# Mutating a minibinder against a Muriicola ester cyclase

The target is an ester cyclase from Muriicola, and the sequence used here may represent just one domain of the protein.

Target sequence: MKRVTLQLMLILTLQLACESPKKSSFSGRSPGQELVLKYVDSGWNSSDIPVLRELLSDEYVRNLNGIQVVKGSVELEAYIQNYRRAFPDLTVTVDRWMESGDKVVAEWTFEGTNAGEFGEYVPTGKKARVSGVSIFLLNGDNKIDREDTYYNELYLLQQLGFSLIPPKLE

The binder is a miniprotein of 80 residues.

Starting sequence: ELLRRFRFYNAEVELSRERDPEGRRFYRLRIRFLDENGEVRFTIVMRLYYEEPDTDELQDEAVEEGFRELGLDPSELEEL

Computed backbone of the complex, before any changes:
Amino acid sequence: MKRVTLQLMLILTLQLACESPKKSSFSGRSPGQELVLKYVDSGWNSSDIPVLRELLSDEYVRNLNGIQVVKGSVELEAYIQNYRRAFPDLTVTVDRWMESGDKVVAEWTFEGTNAGEFGEYVPTGKKARVSGVSIFLLNGDNKIDREDTYYNELYLLQQLGFSLIPPKLE
Amino acid sequence: ELLRRFRFYNAEVELSRERDPEGRRFYRLRIRFLDENGEVRFTIVMRLYYEEPDTDELQDEAVEEGFRELGLDPSELEEL
């Protein structure tokens, strides 16, 4: 009787674990989520460069929409400052989280006013709001090895007043 | 007008002199970060407006200011 009850409890425990809802980002952040929030806050929402540097491994790379754009912390610092110059009031908010193993997925929203120069273009004064997803690969030392970022760049540029020129057809 | 060229680690740096449509003078600082094949991974472009006479000293100050605004160490520049 007791051995059958124990086996049934184990089966029920496994069944309940298998039917548990997907882990969601909510109260009580994991160490990986805290690392990513520190990255967002120290690099993007402020300019705390010494803190930012401590969060990145020597292997850090940033990919944007499948293309590597940044290699190493020196390049990342310049990359971020270029955006902060273009959008001095920028904010990045992490809206939702997912985790699996050494990966943290963050759904985020970027907001800012184009009050500074962005590349070769003068400030437009226009406000921008775009959402995206970043996949962070963390290493065993709780540092960021890679950031794969995905968002609609065309939608950002359209909010700044850029227009698509149709392809020329003869 | 291209004025000066530098190397900064894996990046090519150019300083040019230009005017905007209102006739205001500025230096354009262009930094091209390259991959191992010499292809551009990304580019940073800045305008550095000035009202002083264009001198070598002012150009040096513009490059240094642009680099410091990006958090980059201008002492690592090597002029080409």

The site centres on a target helix running from Val74 to Arg85. Beside it lie a strand, Gln68 to Lys71, a helical stretch around Ile49, and an acidic loop carrying Glu117 and Glu120. The binder meets this surface largely with its fourth strand and the end of its helix.

Nothing here is measured: every structure and outcome comes from a computational prediction. Each design is compared with its parent, the best sequence up to that point.

## p.Arg41Lys and p.Glu69Gly

The variant combining p.Arg41Lys and p.Glu69Gly is predicted to lose affinity for the target. In the parent, Arg41 on the fourth strand hydrogen-bonds to the backbone of target Val69 and forms a salt bridge with target Glu75. Lysine keeps the bridge but only rests against Val69. On the binder's helix, replacing Glu69 with glycine removes a salt bridge to target Arg85, leaving a faint touch on target Gln81.

Either loss could matter, as could glycine's tendency to destabilise helices, and this design cannot separate them. The parent stays.

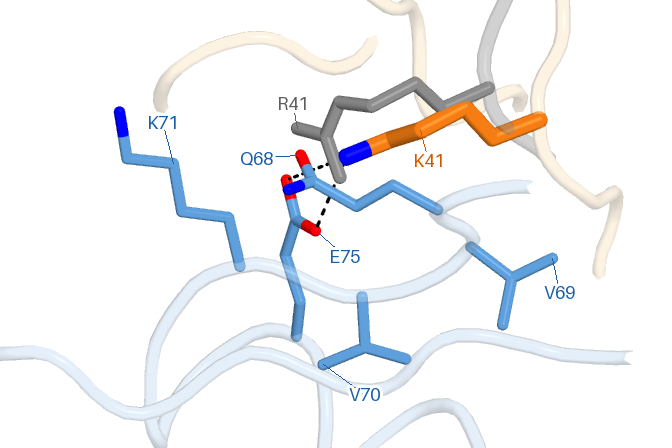
The p.Arg41Lys mutation, with the old side chain in gray, the new one in orange, and target Gln68 to Lys71 and Glu75 in blue. Here and below, any dashes link polar atoms that lie close in one sampled model; only those that persist from model to model count as bonds in the text.

## p.Leu80Glu

With p.Leu80Glu, interaction with the target is expected to be favoured. This is the binder's last residue, and neither leucine nor glutamate makes a lasting contact there. Elsewhere, binder Phe33 gains contact with target Ala78 and binder Arg41 with target Val70, while binder Phe42 leaves target Val69. These small shifts do not clearly explain the gain. The mutation is carried forward.

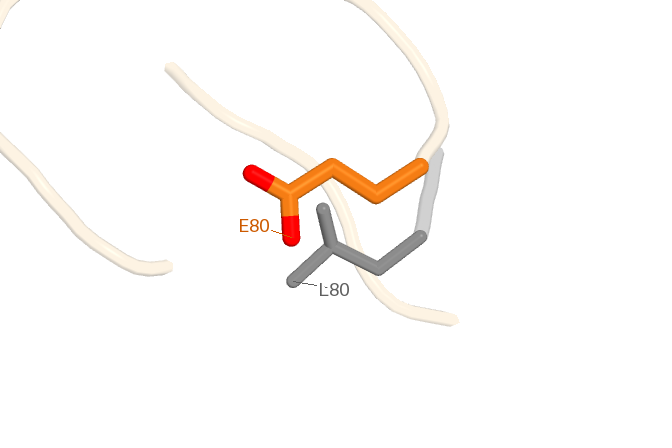
The p.Leu80Glu mutation, with no target residue near enough to draw.

## p.Val45Ser

Next comes p.Val45Ser, which leaves modelled binding essentially unaffected. Valine on the fourth strand lies against target Glu120, and the smaller, polar serine does the same. Binder Arg28 and Arg47 lose salt bridges to Glu120 and engage target Glu117 instead, so contacts along the acidic loop seem to be traded about evenly. The parent keeps valine.

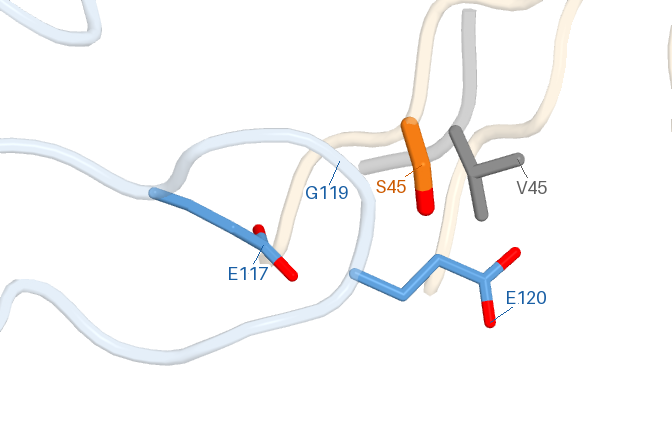
The p.Val45Ser mutation beside target Glu117, Gly119 and Glu120.

## p.Leu72Phe

The sequence containing p.Leu72Phe is predicted to bind more loosely. Leu72, in the loop after the binder's helix, sits against target Ala78. Phenylalanine keeps that contact and also reaches target Val74.

Some packing is gained elsewhere too, but binder Arg47 loses its salt bridge to target Glu120, and binder Leu70 parts from target Gln81. The larger ring may shift the binder at a cost that outweighs the added contact. Leucine stays.

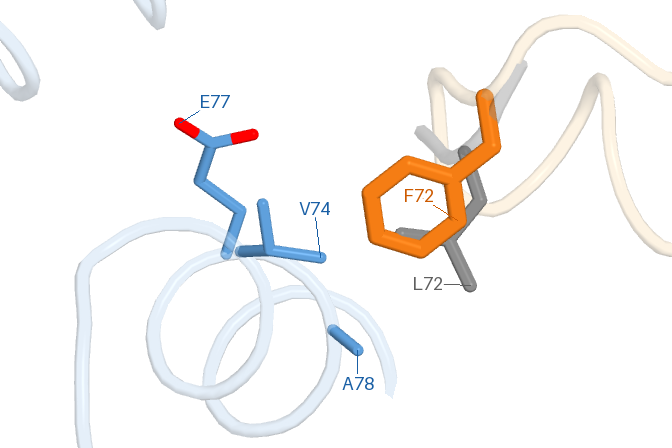
The p.Leu72Phe mutation with target Val74, Glu77 and Ala78.

## p.Gly71Ile

With p.Gly71Ile, binding drops sharply, according to the model. Gly71, just past the binder's helix, only grazes target Glu77 and Gln81. Isoleucine adds bulk and restricts the backbone, but the variant cannot be placed reliably on the target, so there are no new contacts to explain the result. The parent is unchanged.

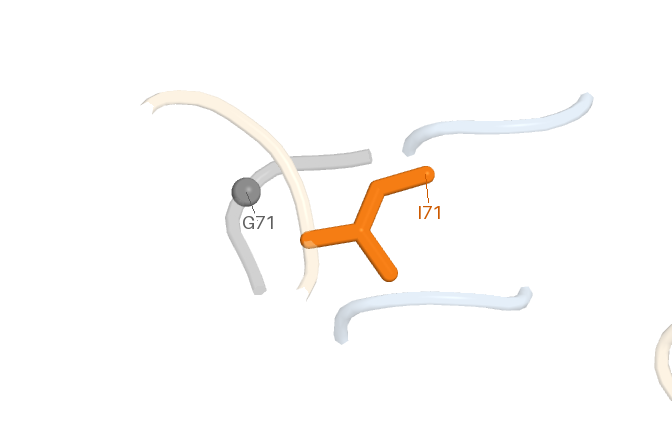
The p.Gly71Ile variant laid onto the parent's pose, with no target residue close enough to draw.

## p.Met46Trp

The p.Met46Trp variant is expected to lose a great deal of affinity. Met46, on the binder's fourth strand, lies against target Arg85. With tryptophan, the prediction finds no dependable arrangement of the complex. One plausible reading is that a slim, flexible chain fits beside this arginine where a rigid ring does not. Methionine is retained.

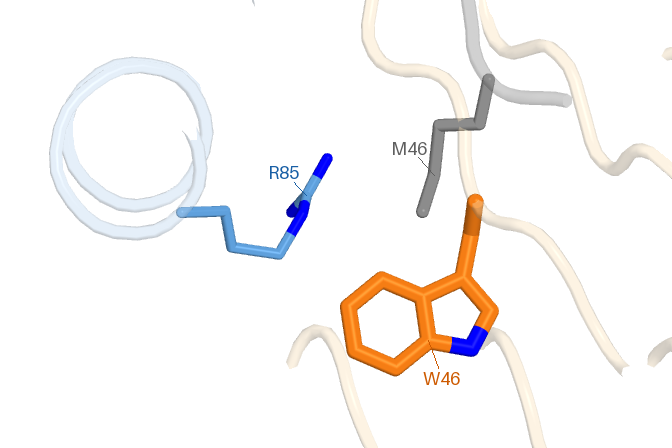
The p.Met46Trp mutation next to target Arg85.

## p.Arg41Leu

Under p.Arg41Leu, the computed interaction is strongly disfavoured. In this parent, Arg41 runs along the target strand from Gln68 to Lys71, hydrogen-bonds to Gln68 and pairs with target Glu75. Leucine keeps only a contact with target Val69. Binder Arg28 and Arg47 also lose contacts with target Glu120.

A shorter hydrocarbon side chain offers neither charge nor hydrogen-bond donors, which probably accounts for much of the loss. The mutation is dropped.

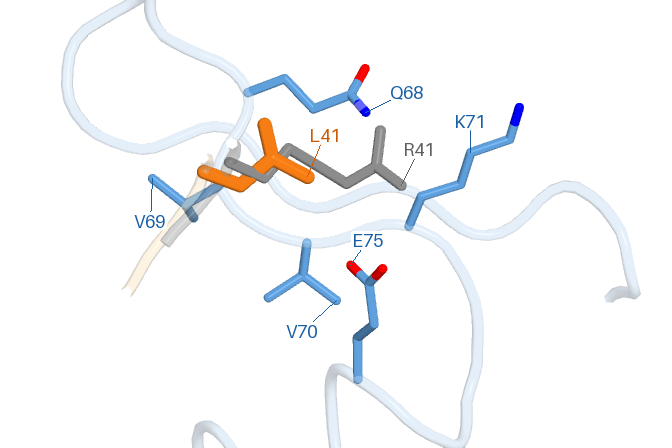
The p.Arg41Leu mutation facing target Gln68 to Lys71 and Glu75.

## p.Tyr9Arg

Here the mutation is p.Tyr9Arg, and predicted binding is enhanced. Tyr9, in a binder loop, hardly reaches target Val74, whereas arginine settles against it. Although arginine ends in a charge, its long, flexible stem can pack against a hydrophobic neighbour.

Binder Arg41 also regains its hydrogen bond to the backbone of target Val69, and binder Phe42 returns to that valine, though binder Arg28 loses its salt bridge to target Glu120. The benefit may reflect both the local packing and better seating on the strand. This design becomes the parent.

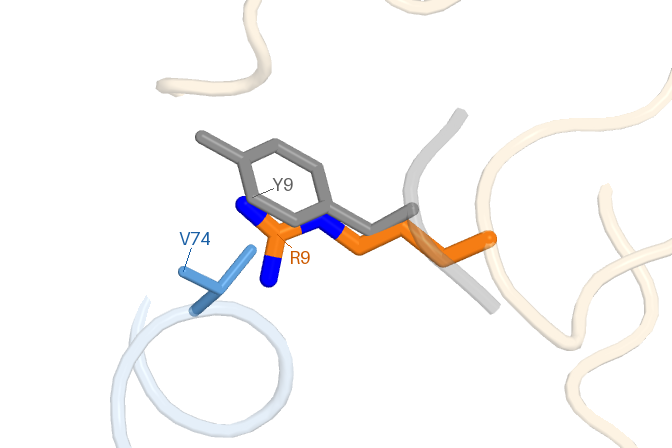
The p.Tyr9Arg mutation beside target Val74.

## p.Met46Tyr

The sequence carrying p.Met46Tyr binds far more loosely in the prediction. Tyrosine still contacts target Arg85, as methionine does, but the salt bridge between that arginine and binder Glu69 disappears. A restored bridge from binder Arg28 to target Glu120 apparently fails to compensate. Together with the tryptophan result, this suggests that aromatic bulk fits poorly next to Arg85. The parent stays.

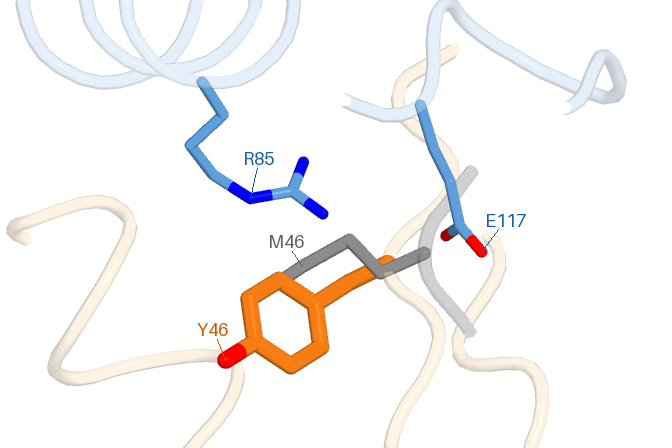
The p.Met46Tyr mutation with target Arg85 and Glu117.

## p.Thr43Ser and p.Leu70Asn

When p.Thr43Ser and p.Leu70Asn are tried together, modelled binding falls. Thr43 on the binder's fourth strand only brushes target Asn82, while serine makes a backbone hydrogen bond to it. On the binder's helix, Asn70 keeps leucine's contact with target Ala78 and adds a hydrogen bond to target Arg85.

However, binder Glu69 loses its bridge to Arg85, and binder Phe8 comes away from target Val74. New hydrogen bonds need not be a net gain, since polar groups give up water to make them. Neither mutation can be blamed alone, and neither is kept.

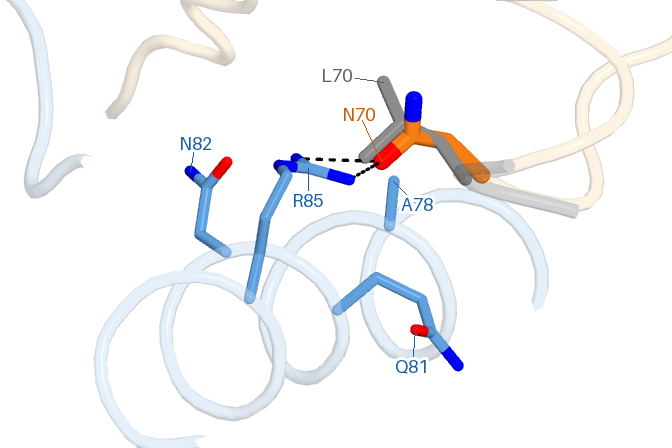
The p.Leu70Asn mutation among target Ala78, Gln81, Asn82 and Arg85.

## p.Val45Ile

The p.Val45Ile variant is predicted to keep roughly the parent's affinity. Valine here touches target Gly119 and Glu120, and isoleucine only the latter. Binder Arg28 replaces binder Arg30 as the salt-bridge partner of Glu120, while binder Arg41 shifts along the target strand and loses its backbone hydrogen bond. With serine also neutral, position 45 appears tolerant of modest changes. Valine remains.

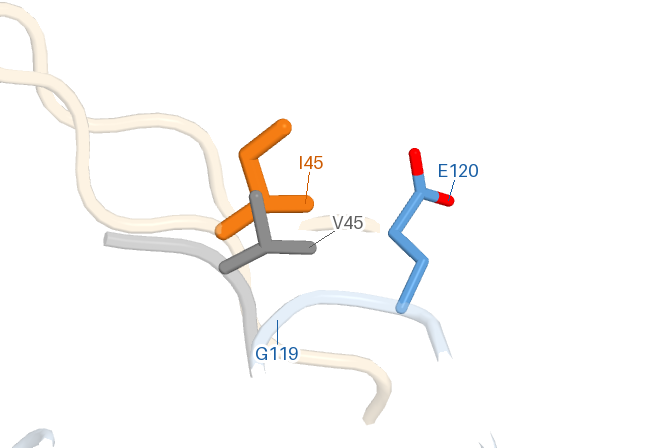
The p.Val45Ile mutation against target Gly119 and Glu120.

## p.Glu12Val and p.Gly71Ile

With p.Glu12Val and p.Gly71Ile combined, the computed interaction is favoured. Position 12, on the binder's second strand, has no persistent target contact before or after. Gly71 merely skims target Glu77, but isoleucine packs against target Ile49 and Gln81, and binder Leu70 now reaches Gln81 too. Hydrophobic contact with Ile49 plausibly helps.

Yet p.Gly71Ile alone fares very badly in an earlier parent. This design differs from that one by both Val12 and Arg9 in the binder, and the contacts do not reveal which makes isoleucine acceptable. A mutation's effect can depend on the surrounding sequence. Both new mutations are carried forward.

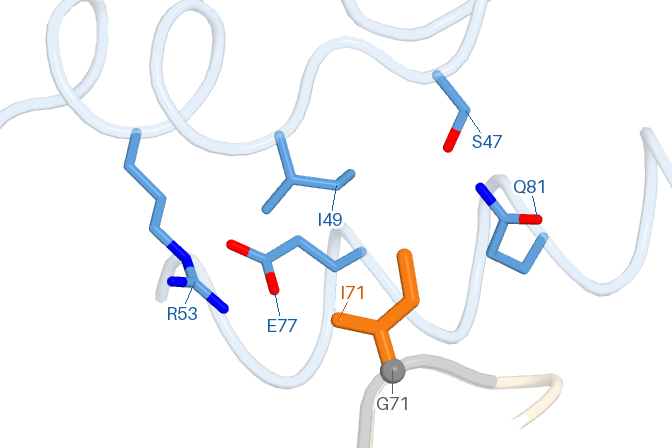
The p.Gly71Ile mutation with target Ser47, Ile49, Arg53, Glu77 and Gln81.

## p.Arg41Phe

This design tests p.Arg41Phe, which greatly diminishes predicted binding. The parent's arginine hydrogen-bonds to the backbone of target Val69, lies against Val69 and Lys71, and bridges to target Glu75. The phenylalanine variant yields no trustworthy pose. Its ring cannot supply those polar interactions, which is a likely cause. Arginine stays.

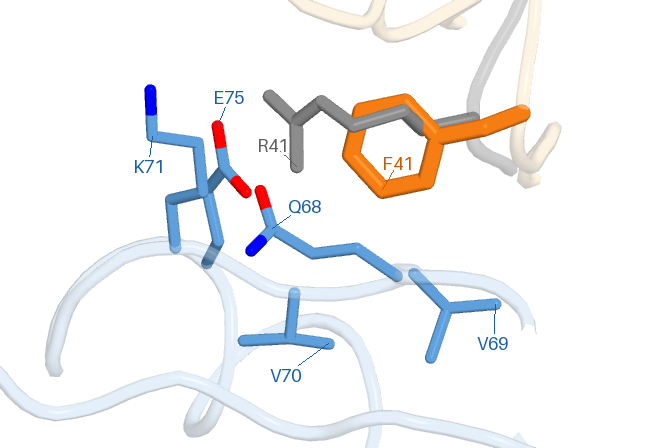
The p.Arg41Phe variant laid onto the parent's pose, near target Gln68 to Lys71 and Glu75.

## p.Arg41Leu in the current parent

The updated sequence containing p.Arg41Leu is again predicted to bind much more loosely. Leucine touches target Gln68 and Val69 but lacks arginine's hydrogen bond and salt bridge. Binder Asn10 also loses its hydrogen bond to target Glu75. The same outcome in two backgrounds suggests that packing alone is insufficient here, and the mutation is discarded.

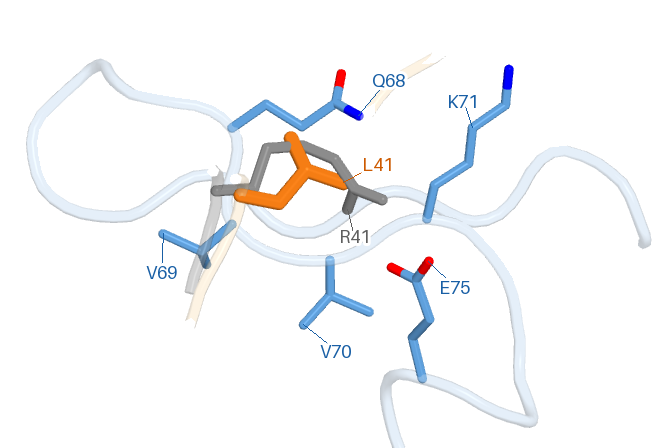
The p.Arg41Leu mutation alongside target Gln68 to Lys71 and Glu75.

## p.Ile71Phe

With p.Ile71Phe, binding holds about steady, according to the model. Phenylalanine preserves isoleucine's contacts with target Ile49 and Gln81 and extends to target Glu77. In this background, either hydrophobic side chain seems able to cover the patch, with no clear benefit from the extra reach. Isoleucine is kept.

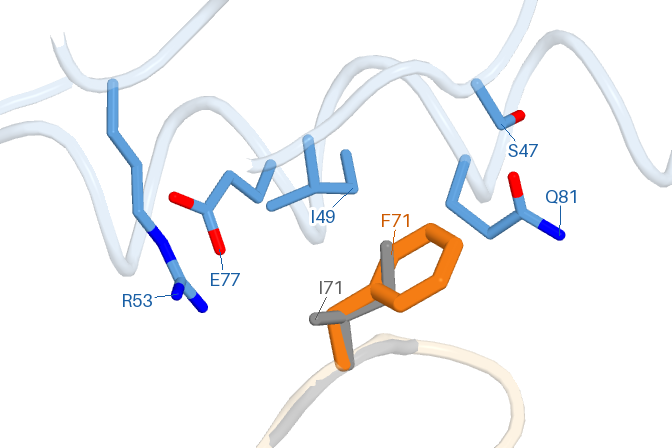
The p.Ile71Phe mutation with target Ser47, Ile49, Arg53, Glu77 and Gln81.

## The final design

The best design carries p.Tyr9Arg, p.Glu12Val, p.Gly71Ile and p.Leu80Glu. It is predicted to bind far better than the starting sequence, and its interface is modelled with confidence.

Final sequence: ELLRRFRFRNAVVELSRERDPEGRRFYRLRIRFLDENGEVRFTIVMRLYYEEPDTDELQDEAVEEGFRELILDPSELEEE

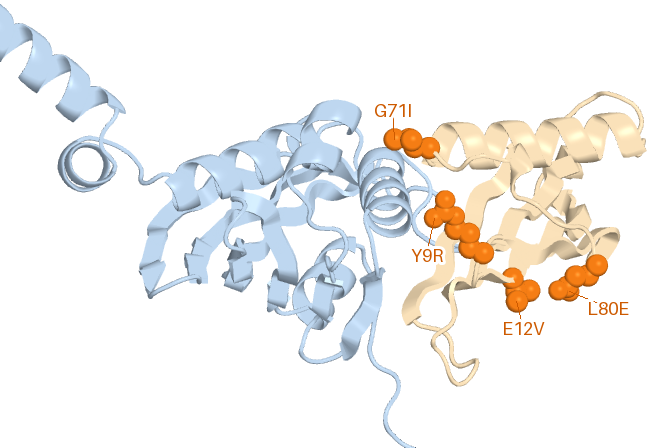
The whole final complex, with the target in pale blue, the binder in pale orange and side chains that differ from the start as orange spheres.

## What this target wants from a binder

The predictions most clearly favour arginine at binder position 41, where it can reach both the backbone of target Val69 and the charge of target Glu75. Leucine and phenylalanine are strongly disfavoured, while lysine appears only in an unsuccessful double mutant.

Beside target Arg85, they favour flexible methionine at binder position 46 over tryptophan or tyrosine. Binder Glu69 also looks worth keeping: the designs seen to lose its bridge to Arg85 all fare worse, although none isolates that loss.

Along the target helix, the favoured design packs with hydrophobic binder residues Phe8, Phe33, Phe42, Ile44, Leu70 and Leu72, of which the first four are untested. Leucine is preferred to phenylalanine at binder position 72, and arginine to tyrosine at position 9. Isoleucine or phenylalanine at binder position 71 can reach target Ile49, but this is supported only with Arg9 and Val12 present. Glutamate is favoured at binder position 80 for reasons the contacts leave open.

At the target's acidic loop, binder Arg30 and Arg47 supply complementary charge, and position 45 accepts serine, valine or isoleucine. Overall, the predictions favour preserving the charge pairs with target Glu75 and Arg85, and avoiding extra bulk or hydrogen bonds that come at their expense.